Scientist: The target is the PTS transporter subunit EIIB from Lactobacillales: MDYKELATNILKNVGGKENVNDVIHCVTRLRFHLKDESKANDTAIKNMDGVMDVIHAGGQYQVVIGPQVDDVYDALVKVGCFQKKEEVSLDQGQNDEKNMVKKIKNRKDYFLDF

The starting design is a 69-residue minibinder: GLTEEEMLAIAQAMMEAAEKGEGRKALRAAKKASKEAMKKAKNKKERYIIYKLYLPVYRYIQKNRLNLN

Co-folded model of the target and the binder:
């Protein structure tokens, strides 16, 4: 995956670096604080190879990347000349992580149910 | 596409590290295996499966076994 190309395309489609107050990331998501969210093209970003979804939450424009988010974030910081910031320690998600871990420990049950 | 063995390897590496308290090795292994699986995925359905497997297990390890910030 070309992380520079993906980061460049995302930045263009959130309205360019001038529309970005800052950007941080968590475990799976880029989290933009945009000046004007109406400049972002949600459909274009959602359809990008390497983007899973777009979420508007918590006053943030969130782009779901997945496990490669740190590589995309590093490229984004370089392309947009942003100040690099530390990963947010918790992602927003479901309270089913304990159940998923139990299913994985019992791998037979997990894959039979899937 | 994504194979059952690759999904199982991701899950087992994360679970083994969580049980042994070797969280950084588990996080690196899970991330590496998930990135390789994403490259091999043939469609968005397979990519969503990898994402849905990765996030809950990673968050469990991060919150409960690693004491990493």
């Amino acid at each position: 995956m070309d992380y520079k190309e993906l980061a460049t395309n995302i930045l263009k489609n959130v309205g360019g670096k001038e529309n970005v107050n800052d950007v941080i990331h968590c475990v799976t998501r880029l989290r933009f604080h945009l000046k004007d969210e109406s400049k972002a093209n949600d459909t274009a970003i959602k359809n990008m190879d390497g983007v899973m979804d777009v979420i508007h939450a918590g006053g943030q424009y969130q782009v779901v990347i997945g496990p490669q988010v740190d590589d995309v974030y590093d490229a984004l910081v370089k392309v947009g000349c942003f100040q690099k910031k530390e990963e947010v320690s918790l992602d927003q998600g479901q309270n089913d992580e304990k159940n998923m871990v139990k299913k994985i420990k019992n791998r037979k049950d997990y894959f039979l149910d899937f | 596409g994504l194979t059952e063995e690759e999904m199982l390897a991701i899950a087992q590496a994360m679970m083994e590290a969580a049980e042994k308290g070797e969280g950084r090795k588990a996080l690196r292994a899970a991330k590496k295996a998930s990135k390789e699986a994403m490259k091999k995925a043939k469609n968005k359905k397979e990519r969503y499966i990898i994402y849905k497997l990765y996030l809950p297990v990673y968050r469990y390890i991060q919150k409960n076994r690693l004491n990493l910030n």

How does it sit?

Colleague: Helix 1 rests on the target's Ile104, Arg107 and Phe111. Helix 2 covers target Pro67 and sets lysines against Asp70 and Asp71. Helix 3 runs across target Met52, Val27 and Thr28 to Glu97. All structures and binding effects here are computed, not measured.

Scientist: Does a binder with leucine 8 to tyrosine, arginine 59 to serine and asparagine 64 to lysine retain, exceed or fall short of the start's binding?

Colleague: It is predicted to retain it. Tyr8 keeps the leucine's partners and Lys64 stays free. Ser59 loses a hydrogen bond to target Asp91, but Glu5 gains a salt bridge to target Arg107, perhaps compensating. The start remains the current lead.

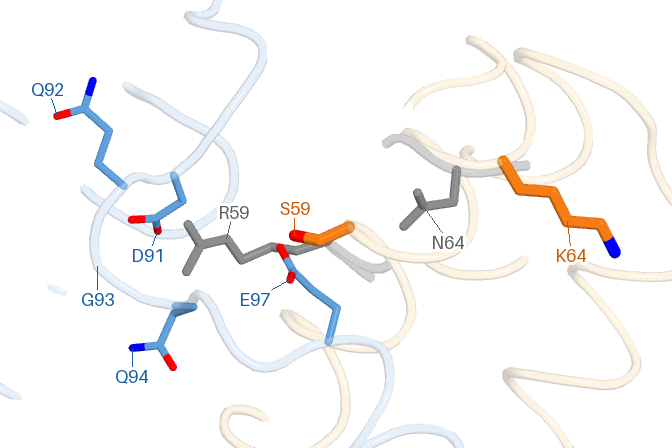
Arginine 59 to serine and asparagine 64 to lysine near target Asp91 and Glu97, with old side chains gray, new ones orange and target residues blue. Dashes in these pictures mark polar contacts in a single prediction; the description keeps to bonds found in a majority of the models.

Scientist: Could methionine 7 to asparagine, methionine 15 to valine and lysine 44 to tryptophan weaken the interaction?

Colleague: Yes, weakening is predicted, and no reliable pose emerges. Met15 originally lies against target Val101 and Lys105, and Lys44 hydrogen-bonds to target backbone; either loss might matter.

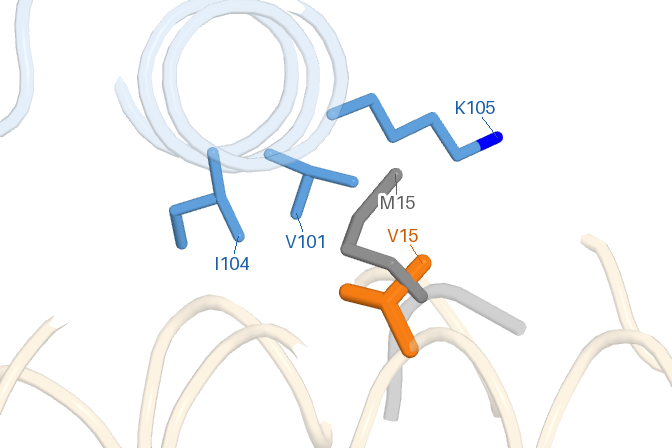
Methionine 15 to valine beside target Val101, Ile104 and Lys105.

Scientist: How's binding affected by lysine 45 to arginine and arginine 59 to lysine?

Colleague: Hardly at all in the model, so the lead stands. Position 45 has no lasting contact, while Lys59 keeps the bond to target Asp91's backbone and pairs with Glu97.

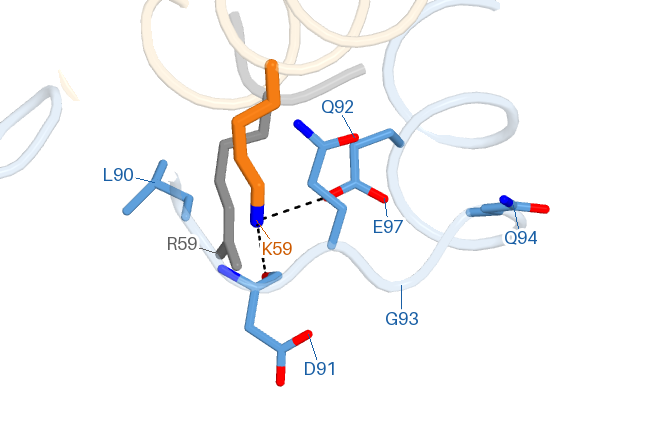
Arginine 59 to lysine near target Asp91 and Glu97.

Scientist: Were the binder to carry methionine 15 to arginine, isoleucine 49 to phenylalanine and leucine 55 to isoleucine, how would it fare?

Colleague: Worse, by prediction, with its placement uncertain. Positions 49 and 55 start with only glancing contacts. Arg15 might dislike target Lys105's charge, but this round cannot isolate that.

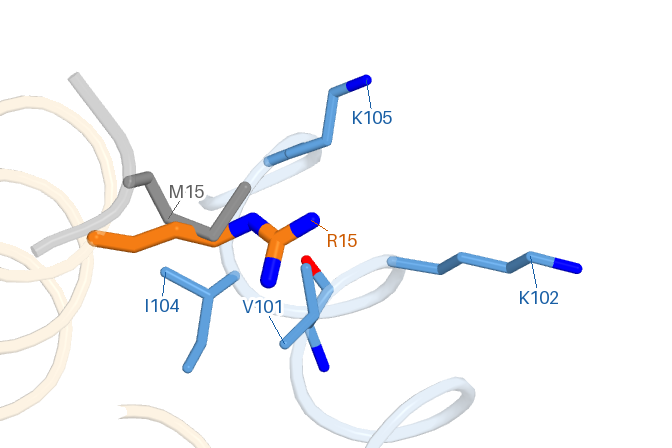
Methionine 15 to arginine, laid onto the earlier pose, near target Val101 and Lys105.

Scientist: What happens if we go with lysine 31 to arginine and serine 34 to alanine?

Colleague: Predicted binding improves greatly, making this the current lead. Arg31 keeps the salt bridge to target Asp70, adds one to Glu87 and leans on Pro67. Its broad charged tip plausibly spans both acids, while nonpolar Ala34 may suit the same proline ring. Neither earns the credit alone.

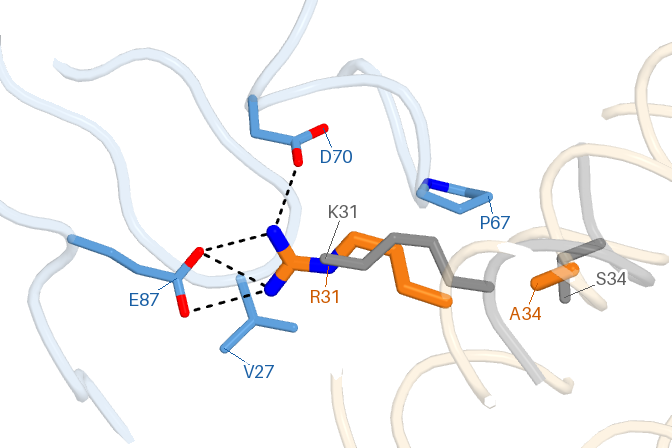
Lysine 31 to arginine and serine 34 to alanine by target Pro67, Asp70 and Glu87.

Scientist: Where do tyrosine 51 to histidine and arginine 59 to glutamine stand against that lead?

Colleague: They fall short in the prediction. His51 still meets target Thr28, Met52 and Val64, and adds Gly66, but is smaller and more polar. Gln59 loses the arginine's hydrogen bond to target Ser89 and its contact with Glu97.

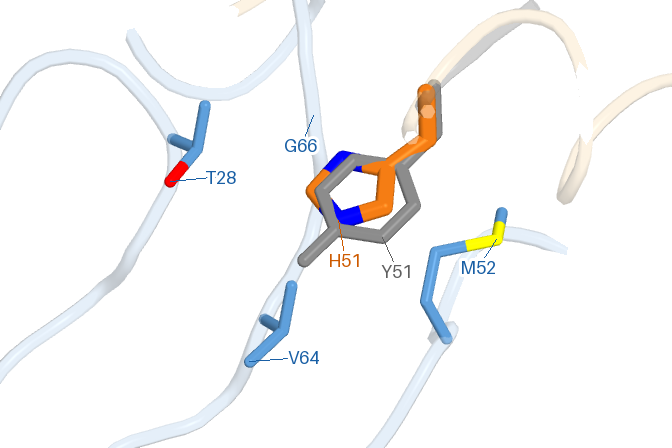
Tyrosine 51 to histidine among target Thr28, Met52 and Val64.

Scientist: Could lysine 39 to serine, leucine 55 to arginine and glutamine 62 to tyrosine loosen the complex?

Colleague: Yes, they are expected to. Position 39 stays free and Tyr62 reaches target Ser89, but Arg55 gives up the leucine's nonpolar contact with target Val27, a possible cost.

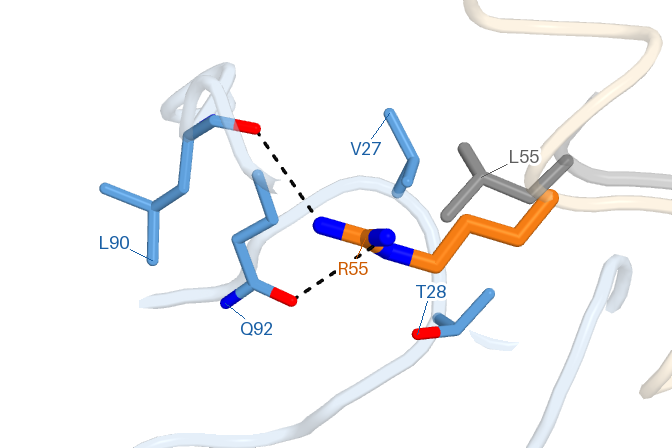
Leucine 55 to arginine near target Val27 and Thr28.

Scientist: How does binding respond to glutamate 4 to isoleucine, alanine 11 to methionine and tyrosine 51 to tryptophan?

Colleague: Very negatively, the model says. Position 4 stays unengaged, Met11 loses target Ile104, and Trp51 loses target Met52. The larger side chains may fit poorly.

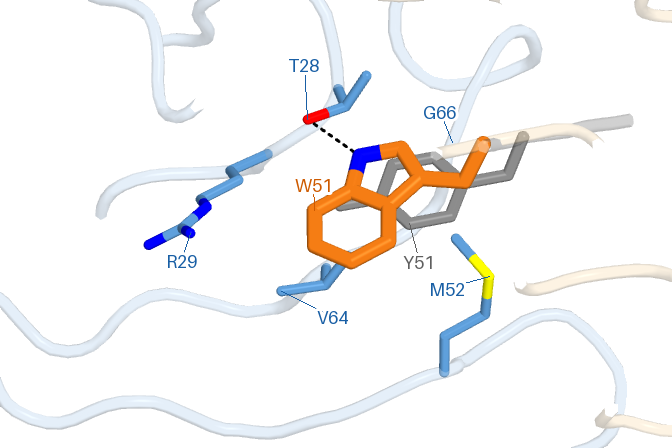
Tyrosine 51 to tryptophan near target Thr28, Met52 and Val64.

Scientist: How would a binder with tyrosine 54 to phenylalanine and leucine 55 to arginine fare?

Colleague: On par, by prediction, so the lead stays. Phe54 keeps target Val27, Thr28 and Pro67. Arg55 sits unfavorably near target Arg29, perhaps offset by new hydrogen bonds from binder Arg31 to target backbone.

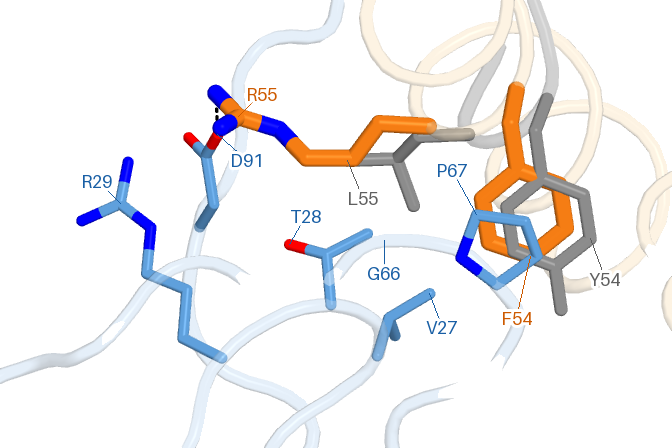
Tyrosine 54 to phenylalanine and leucine 55 to arginine near target Val27, Arg29 and Pro67.

Scientist: What happens with arginine 47 to lysine and tyrosine 48 to alanine?

Colleague: Computed binding gets weaker. Lys47 preserves the salt bridge to target Asp49, but Ala48 only grazes target Met52, so losing the ring is the likelier cause.

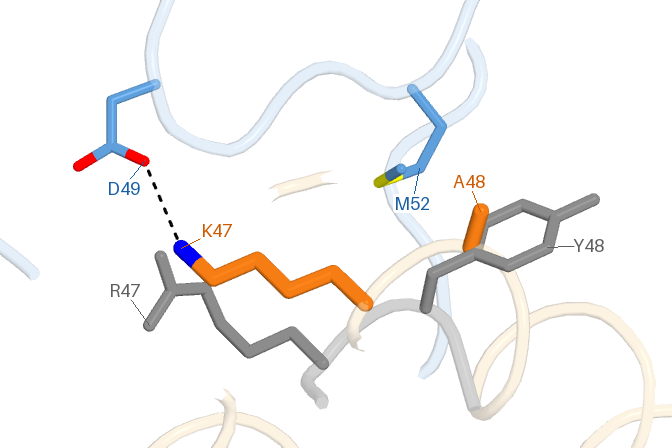
Arginine 47 to lysine and tyrosine 48 to alanine by target Asp49 and Met52.

Scientist: Do glutamate 4 to aspartate and arginine 31 to tyrosine match the current lead?

Colleague: They are predicted to fall far short, with no dependable pose. Glu4 has no stable partner, so I suspect position 31: neutral tyrosine cannot replace the salt bridges to target Asp70 and Glu87.

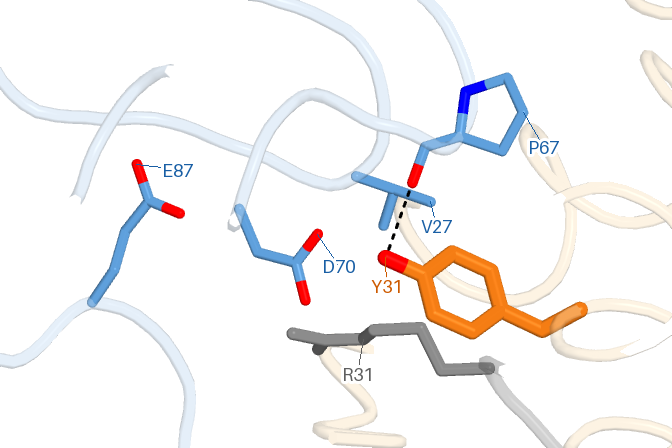
Arginine 31 to tyrosine near target Asp70 and Glu87.

Scientist: Could tyrosine 54 to phenylalanine and proline 56 to methionine weaken binding?

Colleague: Unlikely; predicted binding stays similar, and the lead is unchanged. Phe54 keeps its partners, suggesting the hydroxyl is dispensable. Met56 touches target Glu97 and Met100, as proline does. Binder Arg31 trades its bridge to target Asp70 for backbone hydrogen bonds.

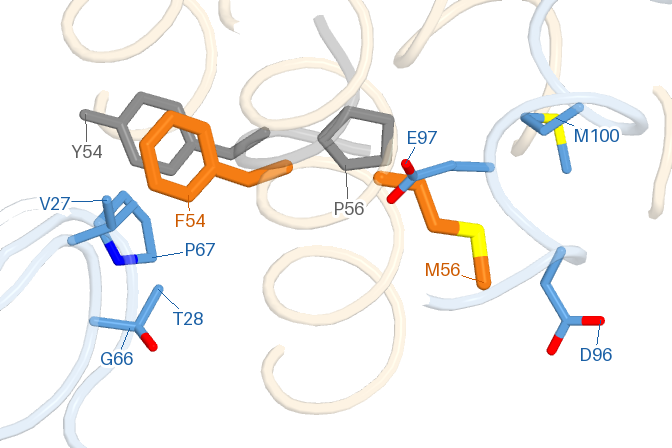
Tyrosine 54 to phenylalanine and proline 56 to methionine near target Val27, Pro67 and Met100.

Scientist: How's binding affected by alanine 11 to valine, glutamine 62 to tyrosine and lysine 63 to tyrosine?

Colleague: Positively in the model, and this becomes the current lead. The binder shifts, taking position 11 from target Ile104 to Phe111. Position 62 gains partners and 63 gives up its salt bridge to target Glu97: both tyrosines rest on target Leu90 and hydrogen-bond to Asp91. Rings with hydroxyls plausibly suit that greasy and acidic pair, though no mutation is isolated.

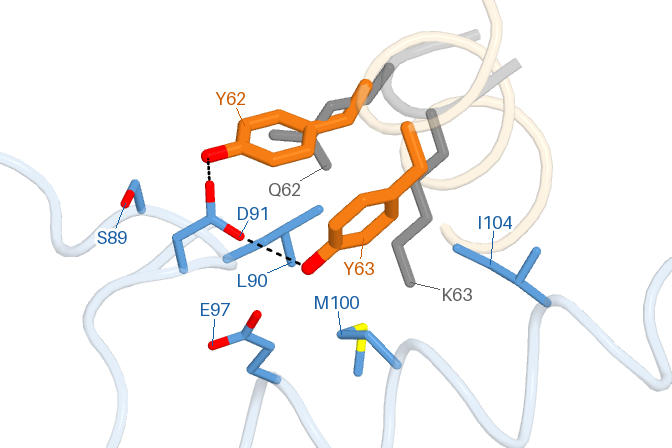
Glutamine 62 and lysine 63 to tyrosine by target Leu90 and Asp91, with the old binder laid onto the new pose.

Scientist: Were it to carry arginine 24 to glutamate and arginine 47 to lysine, how would it compare?

Colleague: About level in the prediction, so neither is kept. Position 24 stays clear of the target, and Lys47 still pairs with target Asp49, which seems content with either positive residue.

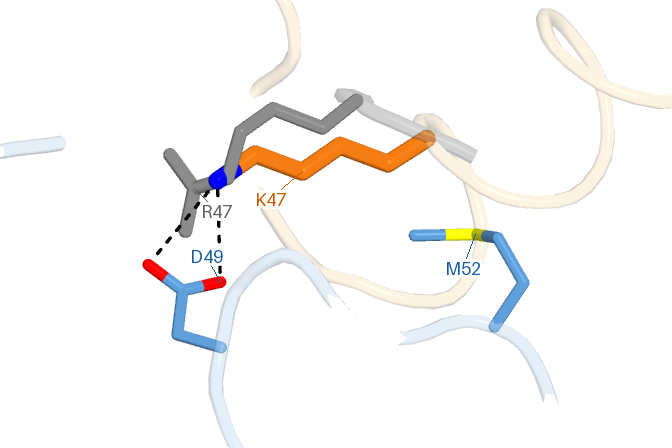
Arginine 47 to lysine by target Asp49 and Met52.

Scientist: What if we go with leucine 8 to glutamine, alanine 34 to serine and lysine 44 to arginine?

Colleague: Modelled binding weakens. Gln8 moves from target Phe114 to Phe111, and Ser34 stays on target Pro67; both put polar groups against nonpolar rings, which may cost. Arg44 keeps the lysine's backbone hydrogen bonds but no longer rests on target Asp49.

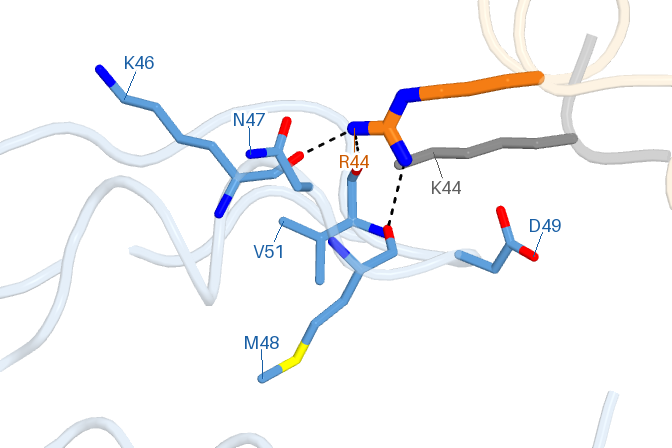
Lysine 44 to arginine near target Lys46, Met48, Asp49 and Val51.

Scientist: Do glutamate 4 to tyrosine and tyrosine 58 to phenylalanine retain, exceed or trail the lead's binding?

Colleague: They are expected to trail it. Tyr4 settles onto target Phe114, and Phe58 keeps target Val27 and Leu90, so the contacts leave the drop unexplained.

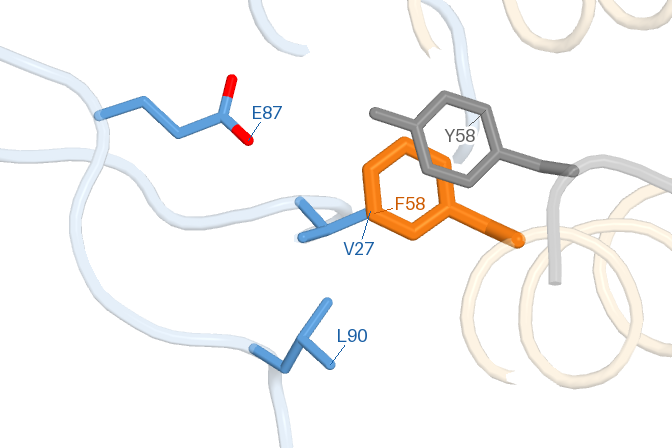
Tyrosine 58 to phenylalanine near target Val27, Glu87 and Leu90.

Scientist: Could leucine 8 to isoleucine and arginine 31 to glutamate weaken the interaction?

Colleague: Yes, severely, by prediction. Glu31 replaces salt bridges with a negative charge beside target Asp70, probably repelling it. Ile8 loses target Phe114, the binder shifts, and Tyr62 and Tyr63 lose their hydrogen bonds to target Asp91.

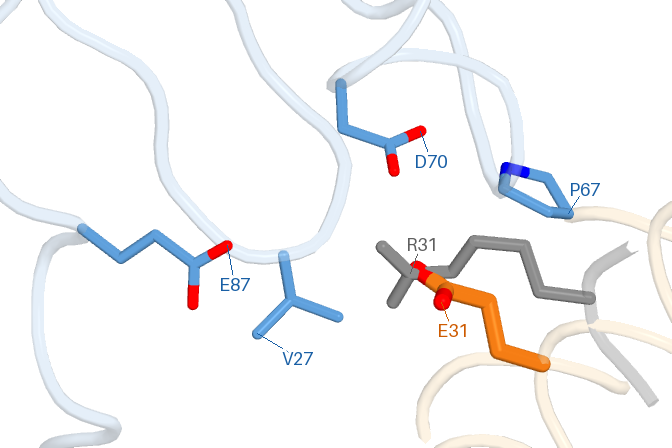
Arginine 31 to glutamate near target Asp70 and Glu87.

Scientist: What do arginine 47 to lysine, tyrosine 54 to phenylalanine and leucine 55 to arginine do to binding?

Colleague: They lower it in the model. Lys47 and Phe54 keep their partners. Arg55, replacing a barely engaged leucine, pairs with target Asp91, while the pose moves and Tyr62 and Tyr63 lose their bonds to that aspartate. The arginine may be competing with them.

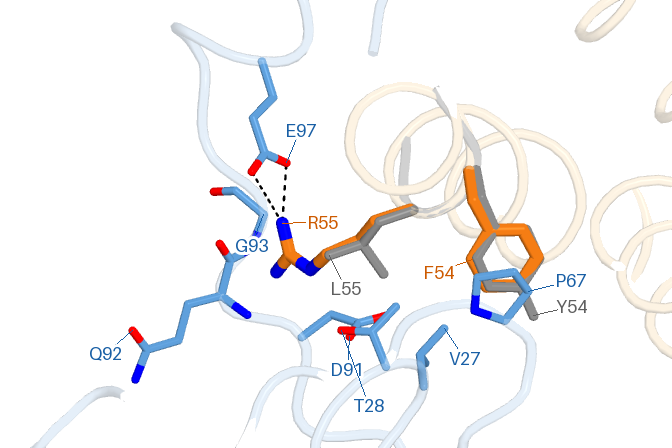
Tyrosine 54 to phenylalanine and leucine 55 to arginine near target Val27 and Asp91, with the old binder laid onto the new pose.

Scientist: How would it fare with glutamate 4 to isoleucine, leucine 8 to valine and lysine 35 to leucine?

Colleague: Far worse, the prediction says. Positions 4 and 8 lose touch with target Phe114. Leu35 keeps target Pro67 and Gln68 but forfeits salt bridges to Asp70 and Asp71, probably a major cost.

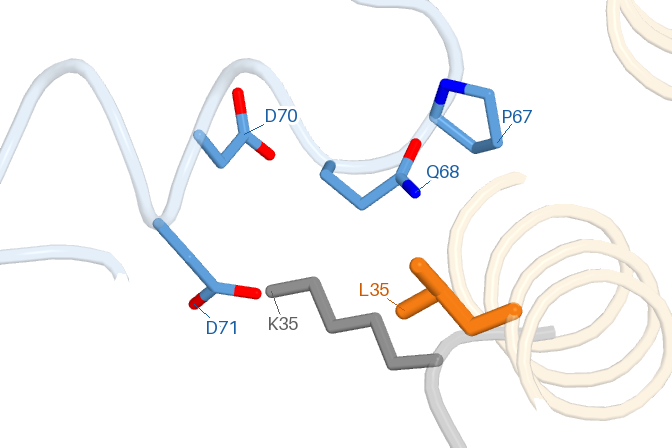
Lysine 35 to leucine near target Pro67, Asp70 and Asp71.

Scientist: Which design is best overall?

Colleague: The current lead, which adds Val11, Arg31, Ala34, Tyr62 and Tyr63 to the start. Its interface is confidently modelled and its predicted binding is far better: GLTEEEMLAIVQAMMEAAEKGEGRKALRAARKAAKEAMKKAKNKKERYIIYKLYLPVYRYIYYNRLNLN

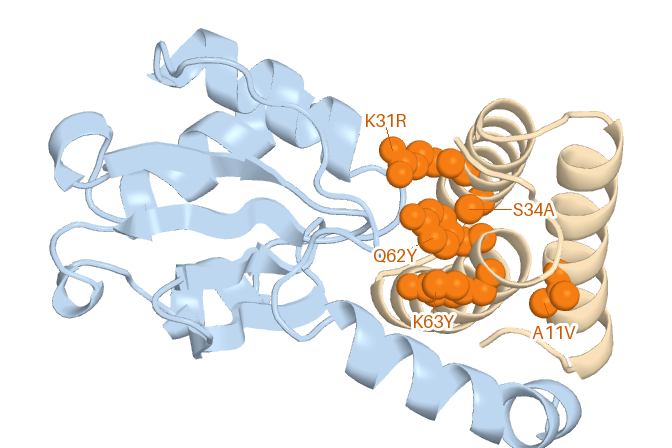
The final complex, with the target pale blue, the binder pale orange and side chains differing from the start as orange spheres.

Scientist: So what does this target want?

Colleague: The predictions favor positive charge at binder positions 31 and 35, facing target Asp70, Asp71 and Glu87, and at 44 and 47, by the target's Asp49 loop. They favor small, nonpolar Ala34 on target Pro67, and Leu8 and Val11 against target Phe114 and Phe111.

On helix 3 they favor aromatics: tyrosines at 48 and 51 over target Met52, either tyrosine or phenylalanine at 54, Tyr58 on target Val27, and tyrosines at 62 and 63 for target Leu90 and Asp91.

They argue against neutral or acidic residues at 31, uncharged ones at 35, shrinking 48, resizing 51, and arginine at 55 alongside the new tyrosines. Since the mutations come in groups, each single-position preference remains an inference.